# Substitutions in a nanobody designed against AfsQ1

The target was the bacterial transcriptional regulatory protein AfsQ1.

Target sequence: MSEKKILFVDDEVQILQMLEEAFKLYDYKVLTAESAESALEILAKESIMVMFLDLKLPGMSGIDLCRQIRKKNQIAVIHALTGYSNFFGLLECRSAGFDDFFIKPVGLKALFKAAESAFEKIERWKVFEYDLA

Starting nanobody, numbered sequentially along the chain: QVQLQESGGGLVQPGGSLRLSCSASGSDNIFFTMGWYRQALGKQRELVANIWLSGSTNYIDSVKGRFTISRDNAKNMVYLQMNSLKPEDTAVYFCNAQEWLVGRRLEIYDYWGQGTQVTVSS

The predicted pose of the binder on its target:
Amino acid sequence: MSEKKILFVDDEVQILQMLEEAFKLYDYKVLTAESAESALEILAKESIMVMFLDLKLPGMSGIDLCRQIRKKNQIAVIHALTGYSNFFGLLECRSAGFDDFFIKPVGLKALFKAAESAFEKIERWKVFEYDLA
Amino acid sequence: QVQLQESGGGLVQPGGSLRLSCSASGSDNIFFTMGWYRQALGKQRELVANIWLSGSTNYIDSVKGRFTISRDNAKNMVYLQMNSLKPEDTAVYFCNAQEWLVGRRLEIYDYWGQGTQVTVSS
């Protein structure tokens, strides 16, 4: 049985705790990181194809994190979460390799819909992986 | 515009039962917490019962064993089954729902219904 793994990256622990609790109820395996550096450590050990990255992080930004991820993973569906005061242009997010972005504050329903859509996309792309053998 | 609409209040004799319902409209959002509060004449609004998205519940002591809170997440509905009603349960009952949002920090917003009167008298 394929696990549906999601990575959330946000420096606010209470946000990560809420997201983990909520998404586990819907049968997702949830991994969380408080920084881009911690996220990269997780990604070195885990195959994760759906991610939500806060753009404003201490140290390495979410934009830079996405660029690092894309050096090794062109298939994952990566979503940006951004605040108005830290808004990066759509072009910069696309150029970094984000598949979509959400302007904070954002509710659980929007994130659930994004996750569902992301996994449907990943399932379709499995056909390409199978055929490229 | 999130709007909460209560129904099911009314007049009932002691020992009777009522079922309150509350629907949330104006948003297709998921509420992390939903609940019922009540306010008797001349008193402050008090919690009666809460229910979390997980299904976990909390009740004030005076209603434990008599009241049951439940929710339907797909319909954004919350219910309060009130059994063995007593005159001291007489109050306006308010539906509450909380959105929990991912902002810079965790953001919690409360929404309230207009209330429904429950009167327990012989």

However plausible they seem, the structures and binding effects described here were computed, not measured.

1. S54A+L106T was predicted to weaken binding greatly relative to the starting nanobody, which remained the working design. Binder Ser54 in CDR2 had rested against target Leu25, and binder Leu106 in CDR3 against target Gln14. Alanine removed a hydroxyl, and threonine offered less nonpolar surface than leucine. The variant could not be placed reliably on the target, so the cost of each substitution was unclear.

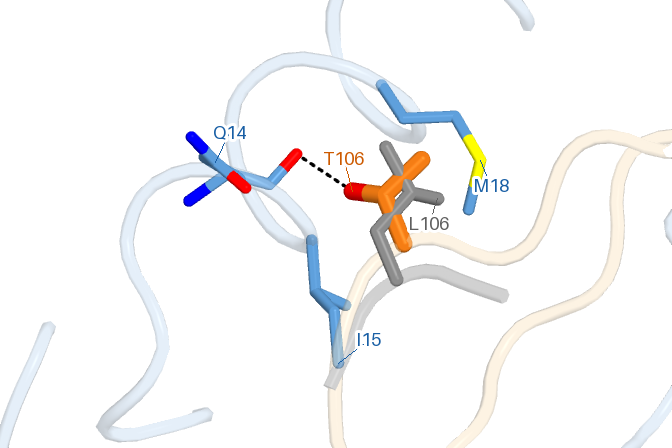
L106T beside target Gln14, Ile15 and Met18, with the old side chain in gray, the new one in orange and target residues in blue. Each close-up shows one of several predicted models, with close polar atoms joined by dashes; only those that persist from model to model count as bonds in the text.

2. S54G+G103T was predicted to destabilize the complex severely and was discarded. Binder Gly103 had made a backbone hydrogen bond to target Lys104. Glycine allows backbone angles that a branched threonine resists, so CDR3 may have been distorted, while S54G removed the side chain that met target Leu25. No dependable binding geometry emerged to support either explanation.

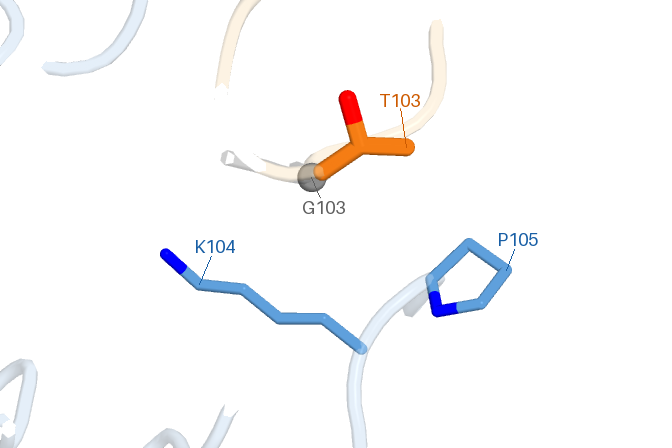
G103T with target Lys104 and Pro105.

3. N29D+R104S was predicted to strengthen binding and became the working design. Binder Asn29 in CDR1 had only grazed the target, whereas Asp29 lay against target Gly107 and hydrogen-bonded to the backbone of Leu108 and Lys109. These residues begin a helix, where exposed amide groups suit a carboxylate. Binder Arg104 had formed a salt bridge with target Asp11 but also sat near the like charge of target Lys56; serine gave up both interactions. Binder Ser54 meanwhile shifted from target Leu25 to Glu21. Either substitution could have supplied the gain.

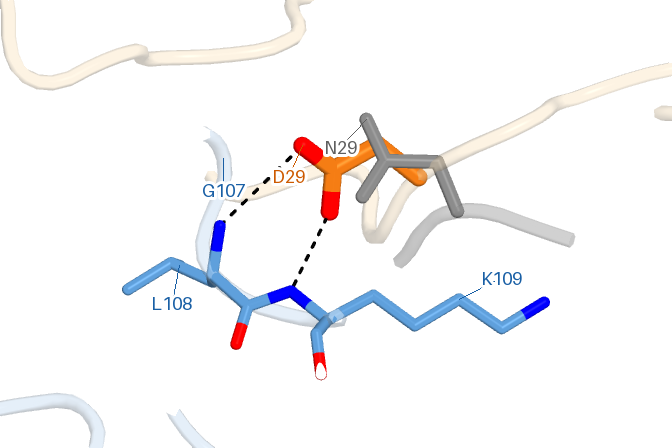
N29D with target Gly107, Leu108 and Lys109.

4. D29Y+S104P was predicted to weaken binding and was not kept. Binder Tyr29 made no lasting contact in place of the aspartate's hydrogen bonds, and Pro104, like the serine, only brushed the target. CDR1 also rearranged: its Asp28 and Phe31 gained contacts, but Ile30 left target Leu108 and Phe112, and Phe32 left target Met18. This suggested that Asp29 had helped to position the loop.

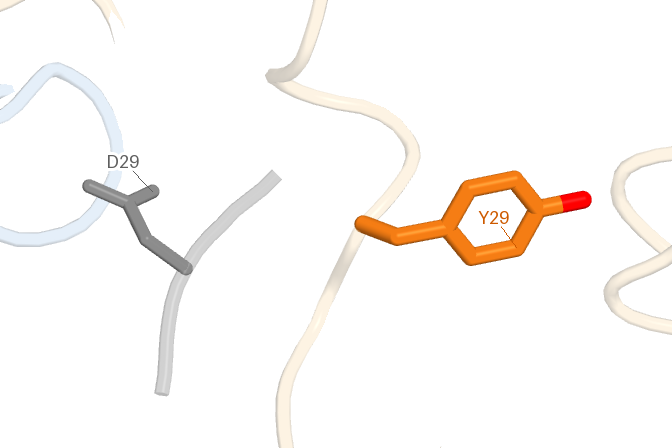
D29Y, with the old binder laid onto the new pose and no target residue near enough to draw.

5. D28S+W52F was predicted to stabilize the complex, and both substitutions were carried forward. Binder Asp28, originally paired with target Lys113, by now only skimmed target Lys109, as did Ser28. At binder position 52, tryptophan and the smaller phenylalanine each lay at the edge of contact with target Glu21. These nearly unchanged contacts did not explain the improvement.

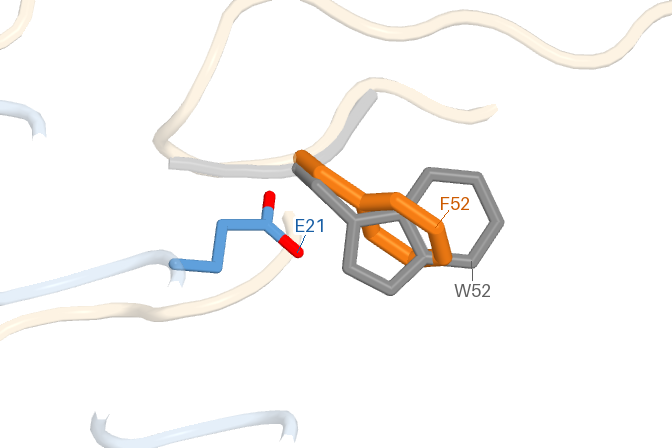
W52F with target Glu21.

6. L101F+R105T left predicted binding about the same, so the working design stood. Binder Leu101 had covered target Pro105 and Val106, and Phe101 kept both while extending to Gly107. Binder position 105 stayed on the fringe of target Glu12 and Ile15 with either side chain. The target loop appeared to accept a larger hydrophobic neighbor without evident benefit.

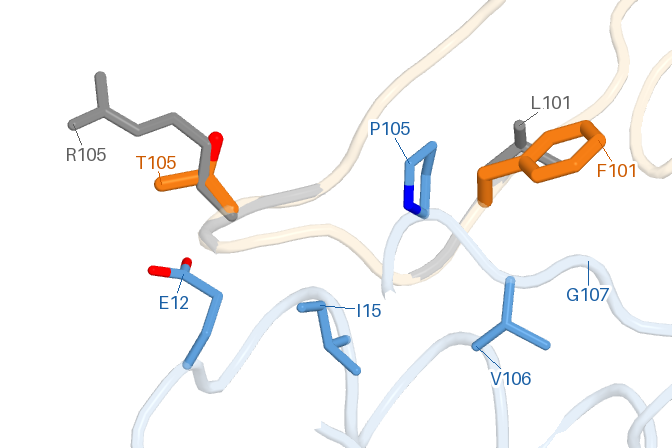
L101F+R105T with target Glu12, Ile15, Pro105, Val106 and Gly107.

7. With I30V+L53I, binding was predicted to strengthen, and the pair entered the working design. The shorter binder Val30 kept target Leu108 but released Phe112. Binder Ile53 picked up that same ring while retaining the leucine's contacts with target Ala22 and Leu25. In addition, binder Phe32 reached target Ala22 and Leu108, and binder Ser56 hydrogen-bonded to target Glu21. Together, the two small changes of shape probably seated CDR1 and CDR2 more snugly against the target helices.

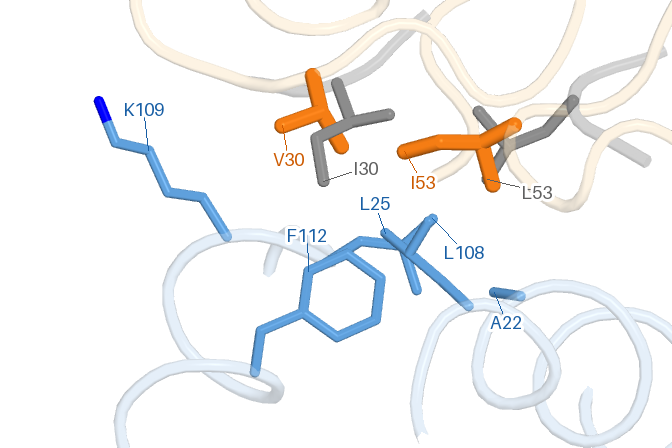
I30V+L53I with target Ala22, Leu25, Leu108, Lys109 and Phe112.

8. D29N+G103A was predicted to destabilize the complex and was set aside. Although similar to aspartate in size, binder Asn29 held neither the contact with target Gly107 nor the hydrogen bond to the Lys109 backbone. Binder Ala103 preserved the backbone bond to target Lys104 and added contact with Pro105. The visible loss pointed to the missing carboxylate, though strain from replacing glycine could not be excluded.

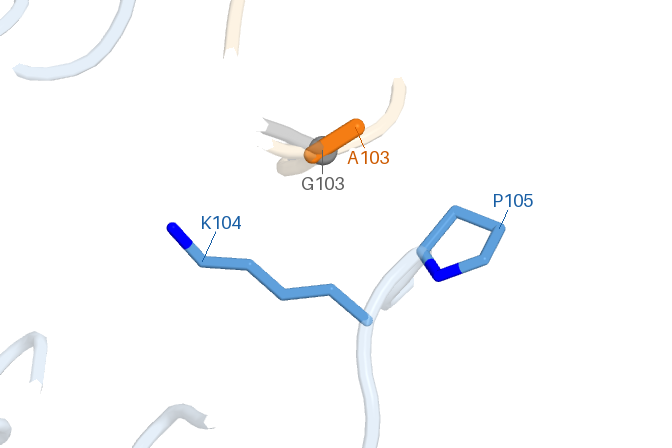
G103A with target Lys104 and Pro105.

9. V30A+L101D was predicted to weaken binding sharply and was rejected. Binder Val30 had leaned on target Leu108, and binder Leu101 on target Pro105 and Val106. The variant had no trustworthy placement, but alanine would be expected to reach less far, and aspartate would bring a charge against a nonpolar patch.

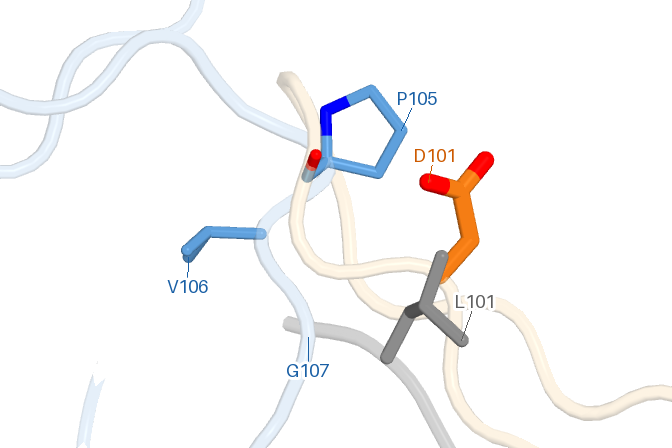
L101D with target Pro105, Val106 and Gly107, the variant laid onto the earlier design's pose.

10. For I53A+L101Y, the prediction was a strongly destabilized complex, and neither was retained. Binder Ala53 lost the isoleucine's hold on target Ala22, Leu25 and Phe112, merely grazing Tyr26, and binder Ser54 and Ser56 lost their hydrogen bonds to target Glu21. Binder Tyr101 kept target Val106 but exchanged Pro105 for Gly107. The loosening of CDR2 seemed the likelier cause, although the tyrosine may have contributed.

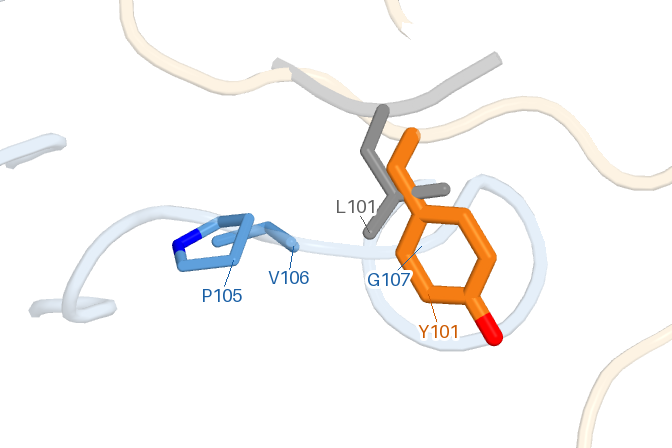
L101Y with target Pro105, Val106 and Gly107.

11. D29W+W100Y was predicted to weaken binding greatly, leaving the working design unchanged. Binder Tyr100 still lay against target Met18, as tryptophan had, but binder Trp29 found no stable partner. Binder Phe31 moved onto target Lys109 and Phe112, while Val30 lost target Leu108 and Phe32 lost target Met18 and Glu21. The resemblance to trial 4 suggested that replacing Asp29 with a bulky ring displaced CDR1.

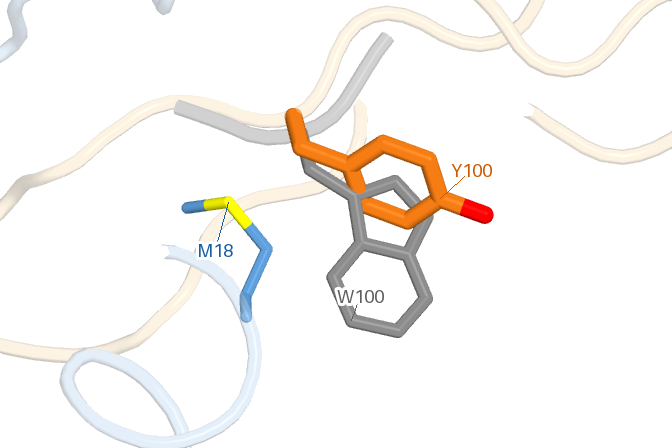
W100Y with target Met18.

12. I53Y+L106T was predicted to destabilize the complex severely and was dropped. Binder Ile53 had fitted among target Ala22, Leu25 and Phe112, where tyrosine may have been too large. Binder Leu106 had spanned target Gln14, Ile15 and Met18. As in trial 1, which also included L106T, no reliable arrangement of the complex was found. That cast suspicion on the threonine, although it was never tested alone.

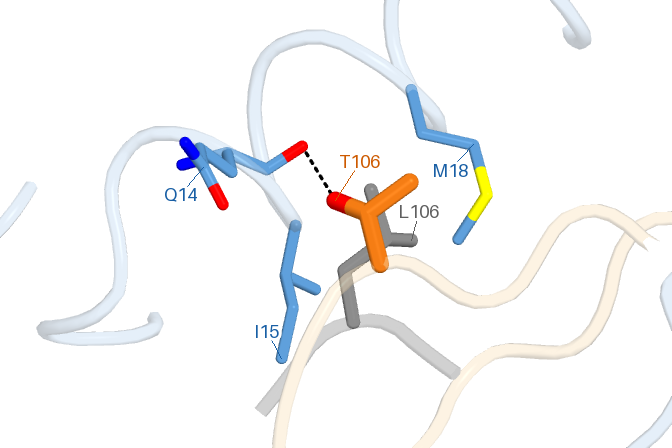
L106T with target Gln14, Ile15 and Met18.

13. W100R+V102I was predicted to weaken binding and was not adopted. Binder Arg100 still met target Met18, but without the broad aromatic face that suits methionine. Binder Ile102 kept the valine's contact with target Ile15 and its backbone hydrogen bond to Val106, and added packing against target Met18, Leu19 and Val106. Neighboring binder Leu101 lost its contact with target Val106. The added packing apparently failed to offset the other changes.

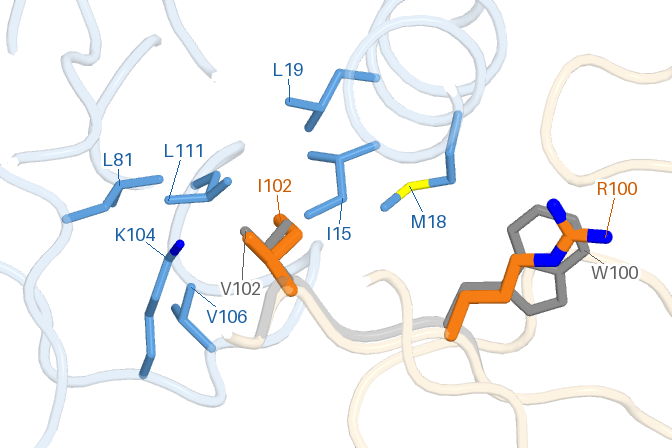
W100R+V102I with target Ile15, Met18, Leu19, Leu81, Lys104, Val106 and Leu111.

14. After D29S+E107D, the complex was predicted to be far less stable, and the working design stood. Binder Ser29 only brushed target Lys109, losing the backbone hydrogen bond and the contact with target Gly107. Shortening binder Glu107 removed a marginal contact with target Pro105. Binder Val30 gained target Lys109, but Ser56 lost its bond to target Glu21. A small hydroxyl side chain seemed a poor replacement for the carboxylate at the start of the helix.

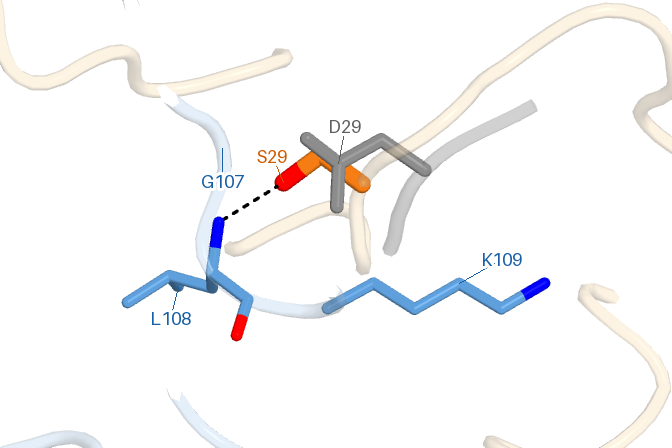
D29S with target Gly107, Leu108 and Lys109.

15. S56T+V102I had no clear effect on predicted binding and was not carried forward. Binder Thr56 retained a hydroxyl and the hydrogen bond to target Glu21. Binder Ile102 again reached target Met18 and Leu19, while Leu101 again lost target Val106. Because isoleucine was tolerated here, W100R became the more probable cause of the loss in trial 13.

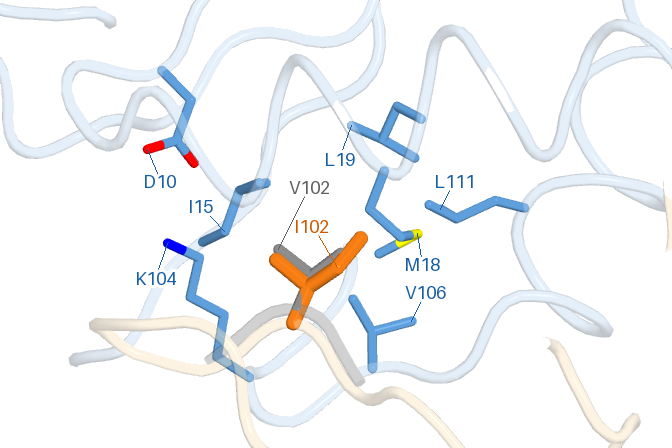
V102I with target Asp10, Ile15, Met18, Leu19, Lys104, Val106 and Leu111.

16. F32L+L101Q was predicted to destabilize the complex and was discarded. Binder Leu32 kept target Met18, Ala22 and Leu108 but no longer reached Glu21. Nearby, binder Ile53 lost target Ala22 and Phe112, and Ser54 lost its packing against target Glu21, suggesting that the phenylalanine ring had supported CDR2. Binder Gln101 still covered target Pro105 and Val106, though its polar amide probably suited them less well.

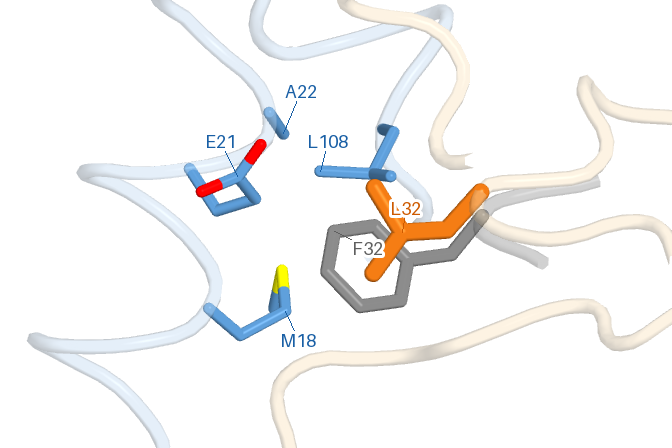
F32L with target Met18, Glu21, Ala22 and Leu108.

17. G103E+S104T was predicted to weaken binding drastically and was rejected. Binder Gly103 had bonded through its backbone to target Lys104, while binder Ser104 had only skirted target Glu12 and Lys104. As with G103T in trial 2, the variant could not be positioned with confidence. This part of CDR3 may have had little room for anything larger than alanine at position 103, but neither trial isolated that effect.

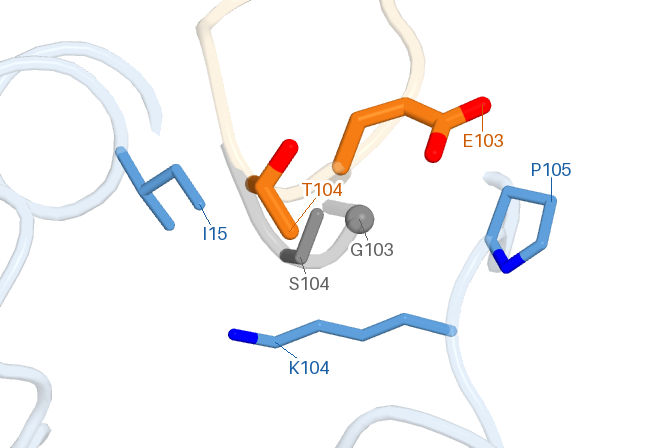
G103E+S104T with target Ile15, Lys104 and Pro105.

18. D29W+V102Y was predicted to destabilize the complex greatly and was not kept. Binder Tyr102 preserved the backbone bond to target Val106, reached beyond Ile15 to target residues including Leu19, Leu81 and Leu111, and hydrogen-bonded to target Asp10. Binder Trp29, however, made no persistent contact, and Val30 and Phe32 suffered the same losses as in trial 11. The disturbance of CDR1 could have masked any benefit from the tyrosine, whose own effect remained unknown.

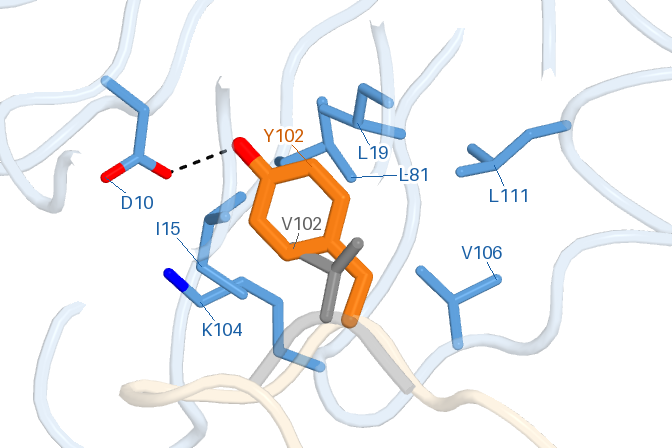
V102Y with target Asp10, Ile15, Leu19, Leu81, Lys104, Val106 and Leu111.

The best design was the working design reached in trial 7, carrying D28S+N29D+I30V+W52F+L53I+R104S. It was predicted to bind far more strongly than the starting nanobody, and its interface was modelled with confidence.

Final sequence: QVQLQESGGGLVQPGGSLRLSCSASGSSDVFFTMGWYRQALGKQRELVANIFISGSTNYIDSVKGRFTISRDNAKNMVYLQMNSLKPEDTAVYFCNAQEWLVGSRLEIYDYWGQGTQVTVSS

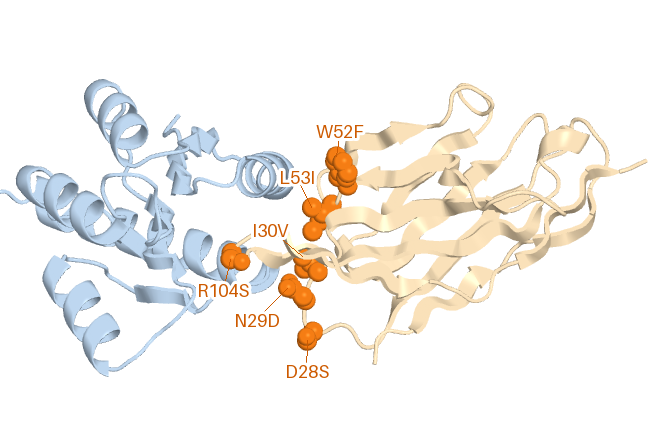
The whole final complex, with the target in pale blue, the binder in pale orange and side chains that differ from the start as orange spheres.

The predictions favored a binder that covered the nonpolar surface of the AfsQ1 helices and secured it with hydrogen bonds. In CDR1, they favored aspartate at position 29 against target Gly107 and the Lys109 backbone, a compact valine at 30 against target Leu108, and phenylalanine at 32 across target Met18, Glu21, Ala22 and Leu108. In CDR2, they favored isoleucine at 53 among target Ala22, Leu25 and Phe112, with Phe52 and small hydroxyl side chains at 54 and 56 around target Glu21. In CDR3, they favored Trp100 on target Met18, leucine or phenylalanine at 101 on target Pro105 and Val106, and Leu106 along target Gln14, Ile15 and Met18. Valine or isoleucine at binder position 102 and glycine at 103 supplied backbone hydrogen bonds to target Val106 and Lys104.

Because substitutions came in pairs, the features to avoid were inferred. The predictions disfavored binders that replaced Asp29, Phe32, Trp100, Gly103 or Leu106, made position 53 much smaller or larger, or put a polar or charged group at 101. Extra contacts in one place did not improve predicted binding when the hold of Asp29 on the target was lost.